Side-chain changes in a minibinder against an AbiEii/AbiGii family nucleotidyl transferase

The target is a nucleotidyl transferase AbiEii/AbiGii toxin family protein from Gammaproteobacteria.

Target sequence: MRITPTTSLQELAAMVSETLESHGILATLSGGAAVSLYTSNRYMSEDLDFVTGALVKELAAALQPLGFTHSGRPRMSVFTHPSTTWYLEFPPSPISFGSRYISPDQCVLMPTRLGNIRIISPTHSVMDRLIAAAVWKEPQSMEQAVMVAESQADRIDWPDLQRWILEEGIADDRHIQLFFSRLNGNKRVGPP

Starting binder sequence: MKLSELYDLAEKELKEYKERNGDVDYDEDFDIIYDELKKLVEKHPNFSAGHISKAIWNVFKKK

Co-folded model of the target and the binder:
Amino acid sequence: MRITPTTSLQELAAMVSETLESHGILATLSGGAAVSLYTSNRYMSEDLDFVTGALVKELAAALQPLGFTHSGRPRMSVFTHPSTTWYLEFPPSPISFGSRYISPDQCVLMPTRLGNIRIISPTHSVMDRLIAAAVWKEPQSMEQAVMVAESQADRIDWPDLQRWILEEGIADDRHIQLFFSRLNGNKRVGPP
Amino acid sequence: MKLSELYDLAEKELKEYKERNGDVDYDEDFDIIYDELKKLVEKHPNFSAGHISKAIWNVFKKK
């Protein structure tokens, strides 16, 4: 499979995810690219964030046959490809949303024509974006959480999301309150 | 201590480090900043190495 300028974000995510899995590397798509996939590109990410425990050396070896080049930066590693503007980042493991940790086994396999994408669940994508807004001070992420919740309404585990918000102590955060306010205007989305 | 307070401590530590040393670089200075932040939160056993690392990552990524 060859990466070209017309390769879509979903195709690229599948090619990378399958390649890493074939090398015994469990890497889970998170962040803005997960939002893009769950919203049918209503939001469009500029990069793909894969959370993994693999070493940079292992990632570089696995990705080189696809044509990806490592930035050379030992900690803030970025992988680029000459045929696409999307780049790969590998945020620190483990997969977490505040104090909530999950294992790769708790993630979803999103089937595509090019293989499976290991990706955080829609509920976890909402958690990820809400933590980014409330904790990492990325206010645009609240809107992304709304987009995922709207697009994936039937797949959100609302009791678990509300339990997690209480566990994290963020119920009074303005972004969390605004998230539910935005959903309150949509009867088909939100807690039962 | 809440996770948002860990982020605030990471911001403060990065700012103070930059003031002391004139500049800060994620790749070169991570271990020093990590060690300083770990000392500041050592009484909070619920903060893992992963929490500390992510706080530093997010502070640098934003700045």
């Amino acid at each position: 499979m060859r990466i070209t300028p017309t390769t879509s974000l979903q195709e690229l995510a599948a090619m990378v995810s399958e390649t890493l899995e074939s090398h015994g590397i469990l890497a889970t798509l998170s962040g803005g690219a997960a939002v893009s996939l769950y919203t049918s590109n209503r939001y469009m990410s500029e990069d793909l964030d894969f959370v993994t425990g693999a070493l940079v050396k292992e990632l570089a070896a696995a990705l080189q046959p696809l044509g990806f080049t490592h930035s050379g930066r030992p900690r803030m590693s970025v992988f680029t490809h000459p045929s696409t503007t999307w780049y790969l980042e590998f945020p620190p493991s483990p997969i977490s949303f505040g104090s909530r940790y999950i294992s790769p086994d708790q993630c979803v396999l999103m089937p595509t024509r090019l293989g499976n994408i290991r990706i955080i669940s829609p509920t976890h994508s909402v958690m990820d974006r809400l933590i980014a807004a409330a904790v990492w001070k990325e206010p645009q992420s609240m809107e992304q959480a709304v987009m995922v919740a709207e697009s994936q309404a039937d797949r959100i585990d609302w009791p678990d999301l509300q339990r997690w918000i209480l566990e994290e102590g963020i119920a009074d955060d303005r972004h969390i309150q605004l998230f539910f306010s935005r959903l309150n205007g949509n009867k088909r989305v939100g807690p039962p | 201590m809440k996770l948002s307070e860990l982020y605030d401590l990471a911001e403060k530590e990065l700012k103070e480090y930059k003031e002391r040393n004139g500049d800060v670089d994620y790749d070169e200075d991570f271990d020093i900043i990590y060690d300083e932040l770990k000392k500041l939160v050592e009484k909070h056993p619920n903060f893992s190495a992963g929490h500390i690392s992510k706080a530093i990552w997010n502070v640098f990524k934003k700045k």

All structures and effects on binding described here come from computational prediction, and none from laboratory measurement.

1. Changing Lys54 to Glu, in the binder's third helix, puts the mutant far behind the starting design in the prediction. The lysine hydrogen-bonds to the target's Ser96 and lies against its Trp136, whereas the mutant cannot be placed on the target with confidence. A shorter, negatively charged side chain probably makes a poor neighbour for the tryptophan ring. The starting design remains the current lead.

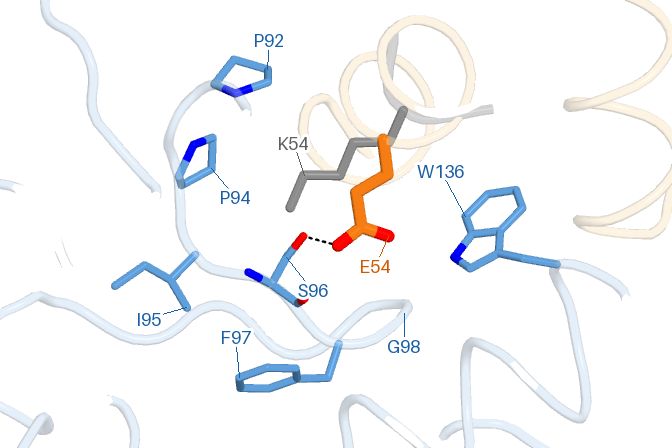
Binder Lys54 to Glu near the target's Pro92, Ser96 and Trp136, with the old side chain in gray, the new one in orange and target residues in blue. These views use one predicted model apiece and draw its polar contacts as dashes; the description keeps to bonds found in a majority of the models.

2. With Asp27 changed to Pro in the second helix, the mutant comes out far behind in the prediction. The aspartate rests on the target's Arg73, Pro74 and Arg75, forming a salt bridge with Arg73 and hydrogen bonds to the backbone of Arg75 and Met76. No reliable binding mode emerges for the mutant. Proline cannot replace those polar bonds and may also distort the helix.

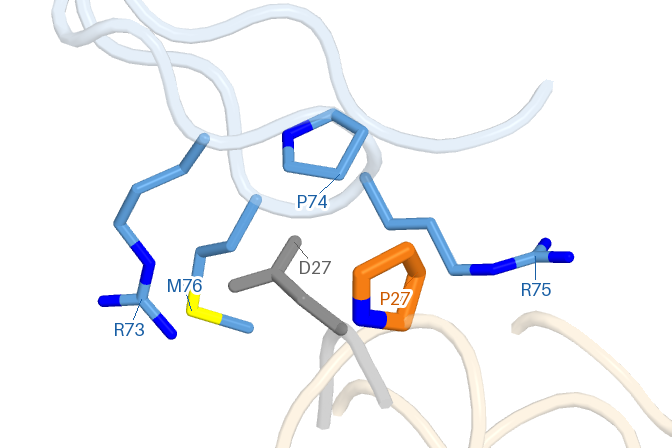
Binder Asp27 to Pro, overlaid on the earlier pose beside the target's Arg73, Pro74, Arg75 and Met76.

3. Gly50 to His, in the third helix, comes out far ahead in the prediction. Glycine only grazes the target's Pro94. Histidine settles against Pro92, Ser93, Pro94, Ser96 and Tyr101, and hydrogen-bonds to Ser96 and the backbone of Ser93. Its ring appears to fill vacant space while meeting the polar groups of this target loop. The mutant becomes the current lead.

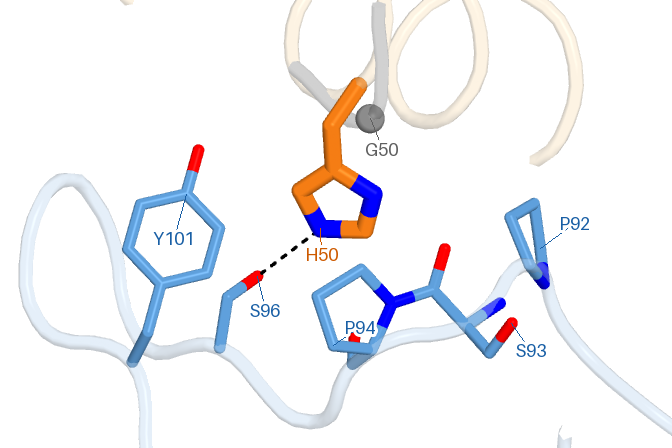
Binder Gly50 to His among the target's Pro92, Ser93, Pro94, Ser96 and Tyr101.

4. Replacing Lys61 with Tyr, late in the third helix, leaves the mutant far behind the current lead in the prediction. Lysine forms a salt bridge with the target's Glu89. Tyrosine hydrogen-bonds to that glutamate and touches Met76 and Val78, while contacts along the binder's first helix rearrange. The added packing apparently cannot compensate for the lost charge pair.

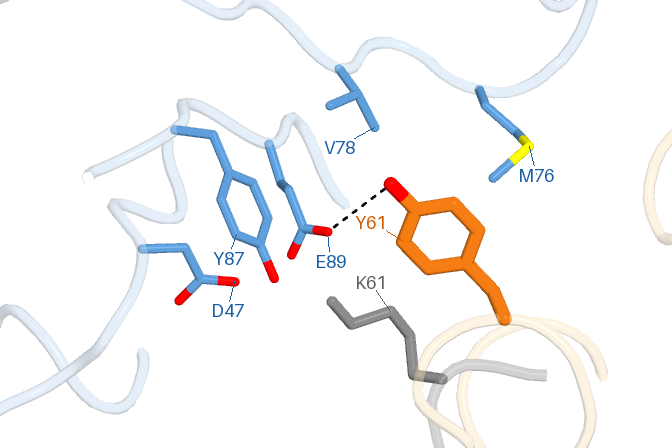
Binder Lys61 to Tyr near the target's Met76, Val78 and Glu89.

5. The prediction places Leu3 to Arg, in the first helix, far behind. Leucine nestles against the target's Val135 and Trp136, but with arginine the position of the binder becomes uncertain. A charged group is probably costly on this hydrophobic patch.

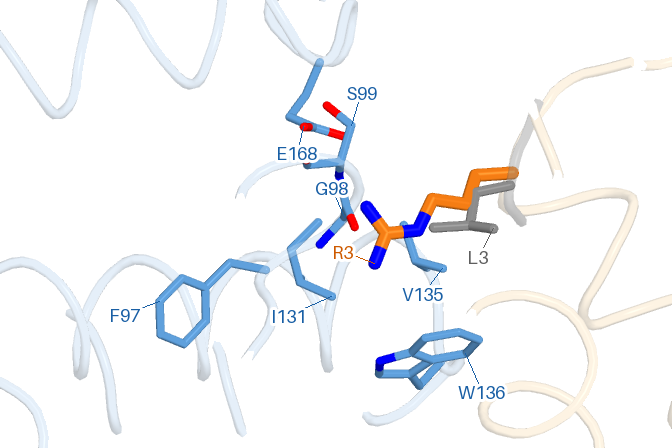
Binder Leu3 to Arg, superposed on the earlier pose near the target's Val135 and Trp136.

6. Tyr26 to Asp, in the second helix, comes out about level in the prediction. Tyrosine leans on the target's Arg75 and Met76, whereas aspartate only brushes Arg73. Elsewhere, the binder's Phe30 and Phe60 move against Met76 and its Lys61 pairs with the target's Asp49, which may offset the loss. The current lead keeps its tyrosine.

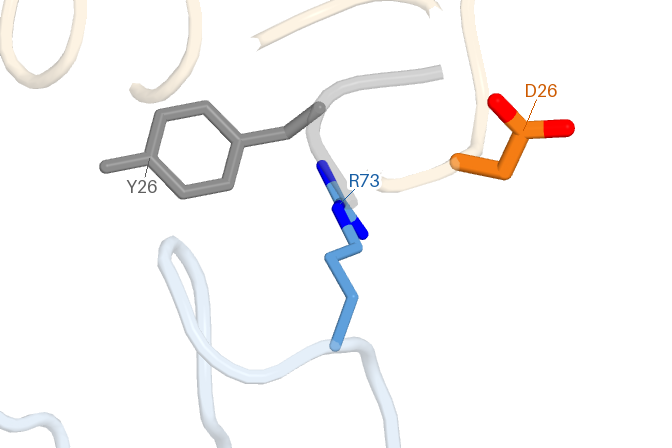
Binder Tyr26 to Asp beside the target's Arg73, with the old binder overlaid on the new pose.

7. A mutant combining His50 to Asn, Lys54 to Phe and Ala55 to Leu, all in the third helix, falls far behind in the prediction. In the current lead, His50 fits the target loop around Pro94, Lys54 bonds to Ser96, and both Lys54 and Ala55 touch Trp136. The mutant has no dependable placement. Lost loop contacts and crowding at the tryptophan are both plausible, but no single change can be blamed.

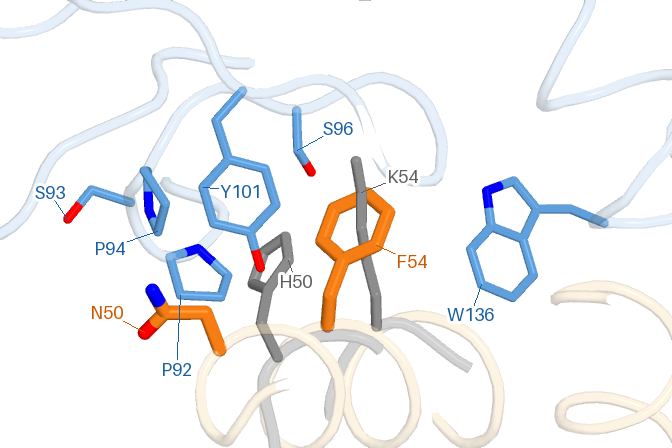
Binder His50 to Asn and Lys54 to Phe near the target's Pro92, Pro94, Ser96 and Trp136.

8. Lys54 to Arg comes out behind in the prediction. Arginine keeps contact with the target's Trp136 and adds Pro92, but gives up lysine's hydrogen bonds to the side chain and backbone of Ser96. Its broad, charged tip may be awkward between these rings without that polar partner.

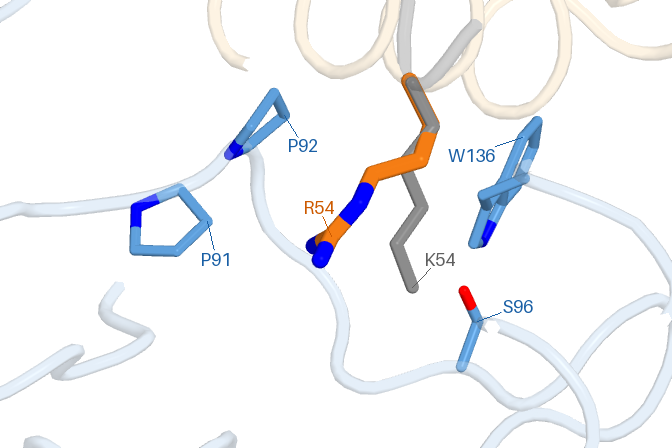
Binder Lys54 to Arg near the target's Pro92, Ser96 and Trp136.

9. Together, Ser4 to His in the first helix, Ser48 to Ala in a loop and Phe60 to Met in the third helix put the mutant far behind in the prediction. Ser4 only skims the target's Ala134 and Val135, and Phe60 its Met76, while Ser48 hydrogen-bonds to its Tyr101. Alanine cannot make that bond, but the mutant's arrangement on the target is unresolved and the three effects cannot be separated.

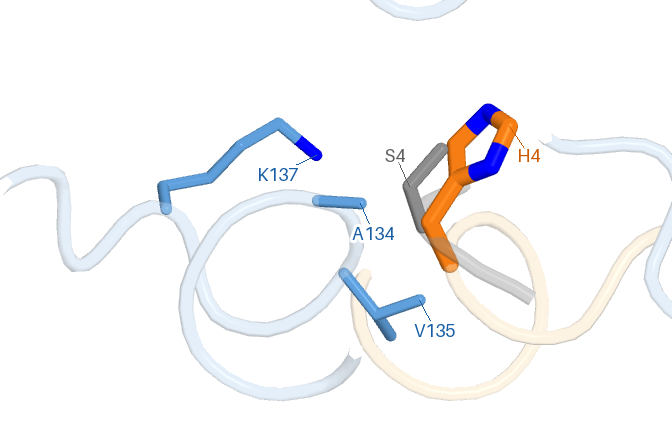
Binder Ser4 to His beside the target's Ala134, Val135 and Lys137.

10. When Asp25, in the loop before the second helix, changes to Gln, the mutant lands behind in the prediction. Both side chains make only marginal contact with the target's Arg73, so the site itself explains little. The effect may be indirect: despite gains along the third helix, the binder's Tyr26 loses its packing against the target's Arg75 and Met76, and Asp27 its packing against Arg73.

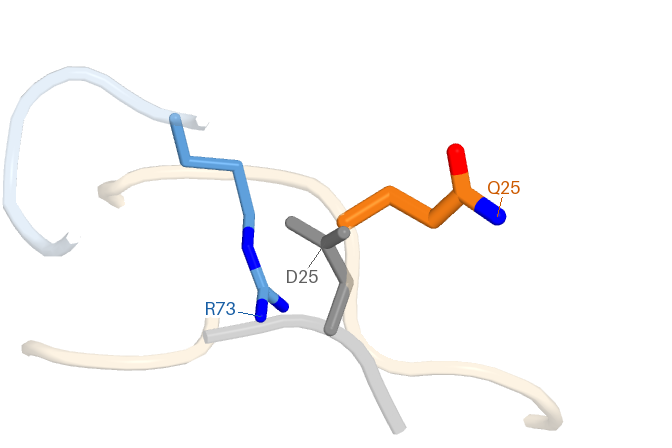
Binder Asp25 to Gln beside the target's Arg73.

11. Lys54 to Met comes out ahead in the prediction. Methionine forgoes the hydrogen bonds to the target's Ser96 and lies against Pro92 and Trp136. Arginine touches the same residues, so the advantage probably comes from placing a slender, uncharged chain there. The binder's His51 also gains a hydrogen bond to the target's Ser99, and Lys61 a salt bridge to Asp49. This mutant is now the current lead.

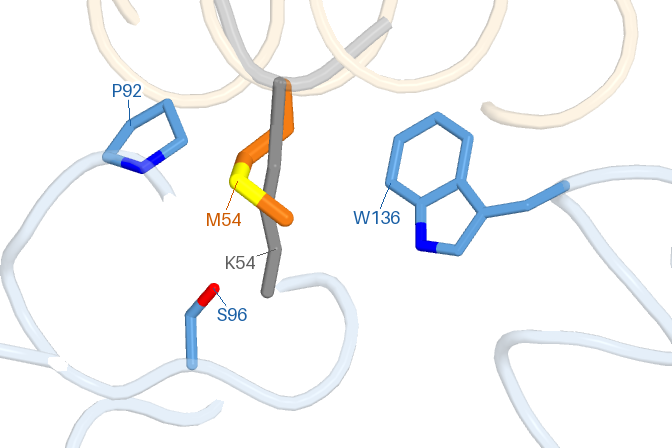
Binder Lys54 to Met near the target's Pro92, Ser96 and Trp136.

12. In the prediction, Asn58 to Tyr in the third helix comes out behind. Asparagine sits against the target's Trp136, whereas tyrosine makes only glancing contact with Trp136 and Asp128. The binder's Leu3 and Met54 also lose their hold on the tryptophan, suggesting that the larger ring disturbs its neighbours in this pose.

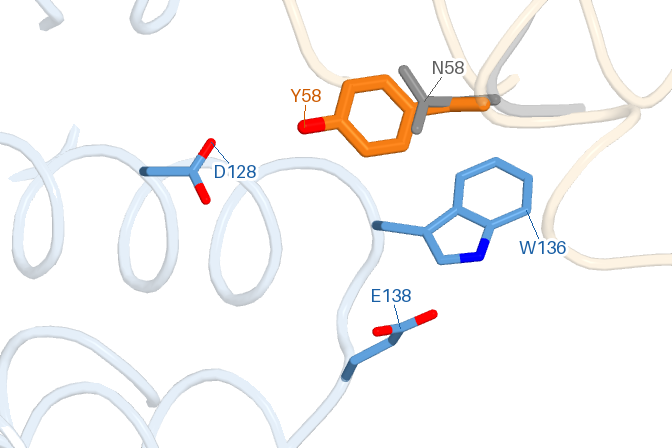
Binder Asn58 to Tyr near the target's Asp128, Trp136 and Glu138.

13. Combining Lys38 to Glu in the second helix, Asn58 to Tyr, and Lys63 to Leu at the C-terminus brings the mutant out ahead in the prediction. Tyr58 now packs against the target's Ala132 and Glu138 as well as Trp136. The binder's Asp27 trades contacts around the target's Arg73 to Arg75 for hydrogen bonds to His70 and Ser77. Positions 38 and 63 have no persistent target contact before or after. Since tyrosine alone falls behind, one or both of these changes must matter, perhaps by lowering the binder's positive charge, though the contacts do not show how. All three enter the current lead.

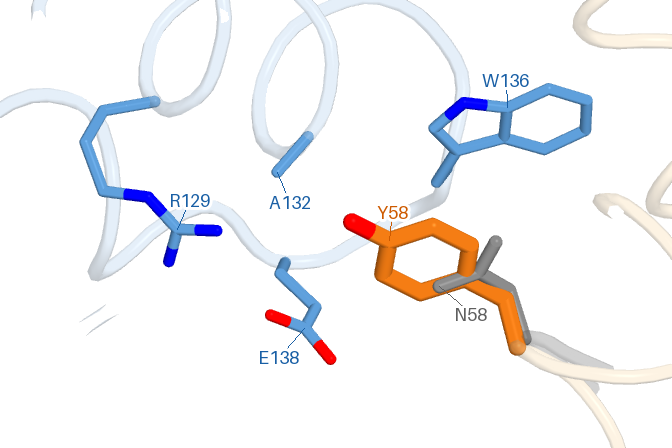
Binder Asn58 to Tyr near the target's Arg129, Ala132, Trp136 and Glu138.

14. Changing Met54 to His sets the mutant far behind in the prediction. Both residues touch the target's Pro92 and Trp136, so those contacts alone do not explain the gap. A rigid, polar ring may fit less comfortably than flexible methionine. Consistent with this, the binder's Leu3 loses contact with the target's Trp136, and His50 its packing against Ser93.

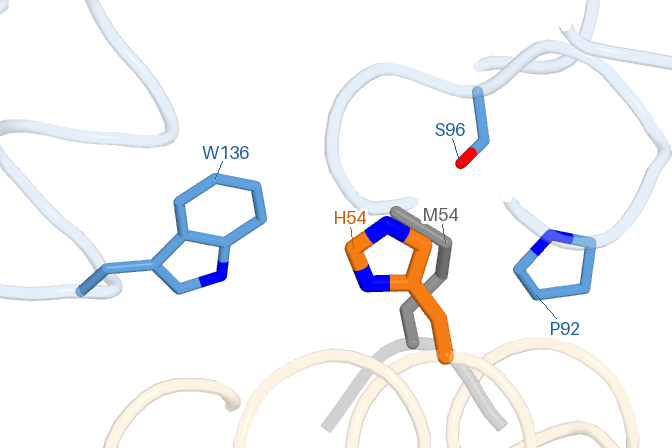
Binder Met54 to His near the target's Pro92, Ser96 and Trp136.

15. The mutant carrying Tyr26 to Val in the second helix, with Ser53 to Phe and Tyr58 to Arg in the third, comes out far behind in the prediction. Val26 still touches the target's Met76, and Phe53 adds Pro91 to the serine's contact with Pro92. Arg58 forms a salt bridge with Glu138 but loses Ala132 and approaches the like-charged Arg129. The binder shifts, breaking the bonds from its Asp27 to the target's His70 and Ser77. Repulsion or added bulk could contribute, though neither is tested alone.

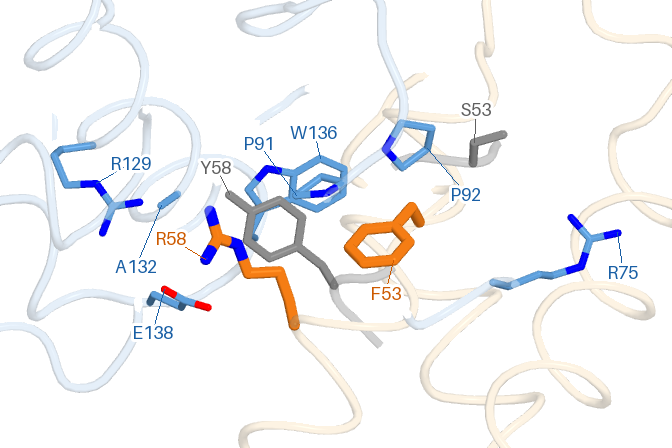
Binder Tyr58 to Arg and Ser53 to Phe near the target's Pro91, Pro92, Arg129, Trp136 and Glu138.

The best design overall is mutant 13, which carries Lys38 to Glu, Gly50 to His, Lys54 to Met, Asn58 to Tyr and Lys63 to Leu. It comes out far ahead of the starting design in the prediction, with a confidently modelled interface.

Final binder sequence: MKLSELYDLAEKELKEYKERNGDVDYDEDFDIIYDELEKLVEKHPNFSAHHISMAIWYVFKKL

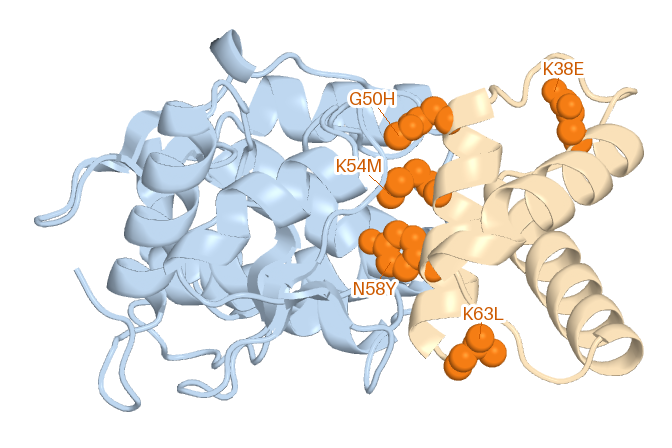
The whole final complex, with the target in pale blue, the binder in pale orange and side chains that differ from the start as orange spheres.

Against this target, the predictions favor an interface centred on the binder's third helix. Position 50 suits a histidine that both fills and hydrogen-bonds to the target loop from Pro92 to Ser96. Position 54 suits a flexible, uncharged chain against Pro92 and Trp136, with methionine ahead of lysine, and glutamate, arginine and histidine all poorer. Position 61 favors lysine facing the target's Asp47 and Glu89. On either side, the binder's Leu3 covers the hydrophobic Val135 and Trp136, and its Asp27 supplies hydrogen-bond acceptors. Binder Ser48, His51 and Trp57 also contact the target, but are never varied alone. Tyrosine at 58 is favored only in the company of Glu38 and Leu63, while position 26 tolerates losing its ring. The predictions argue against arginine at 3, proline at 27, glutamine at 25 and trading the salt bridge at 61 for aromatic packing, and, less certainly, against a positive charge near the target's Arg129.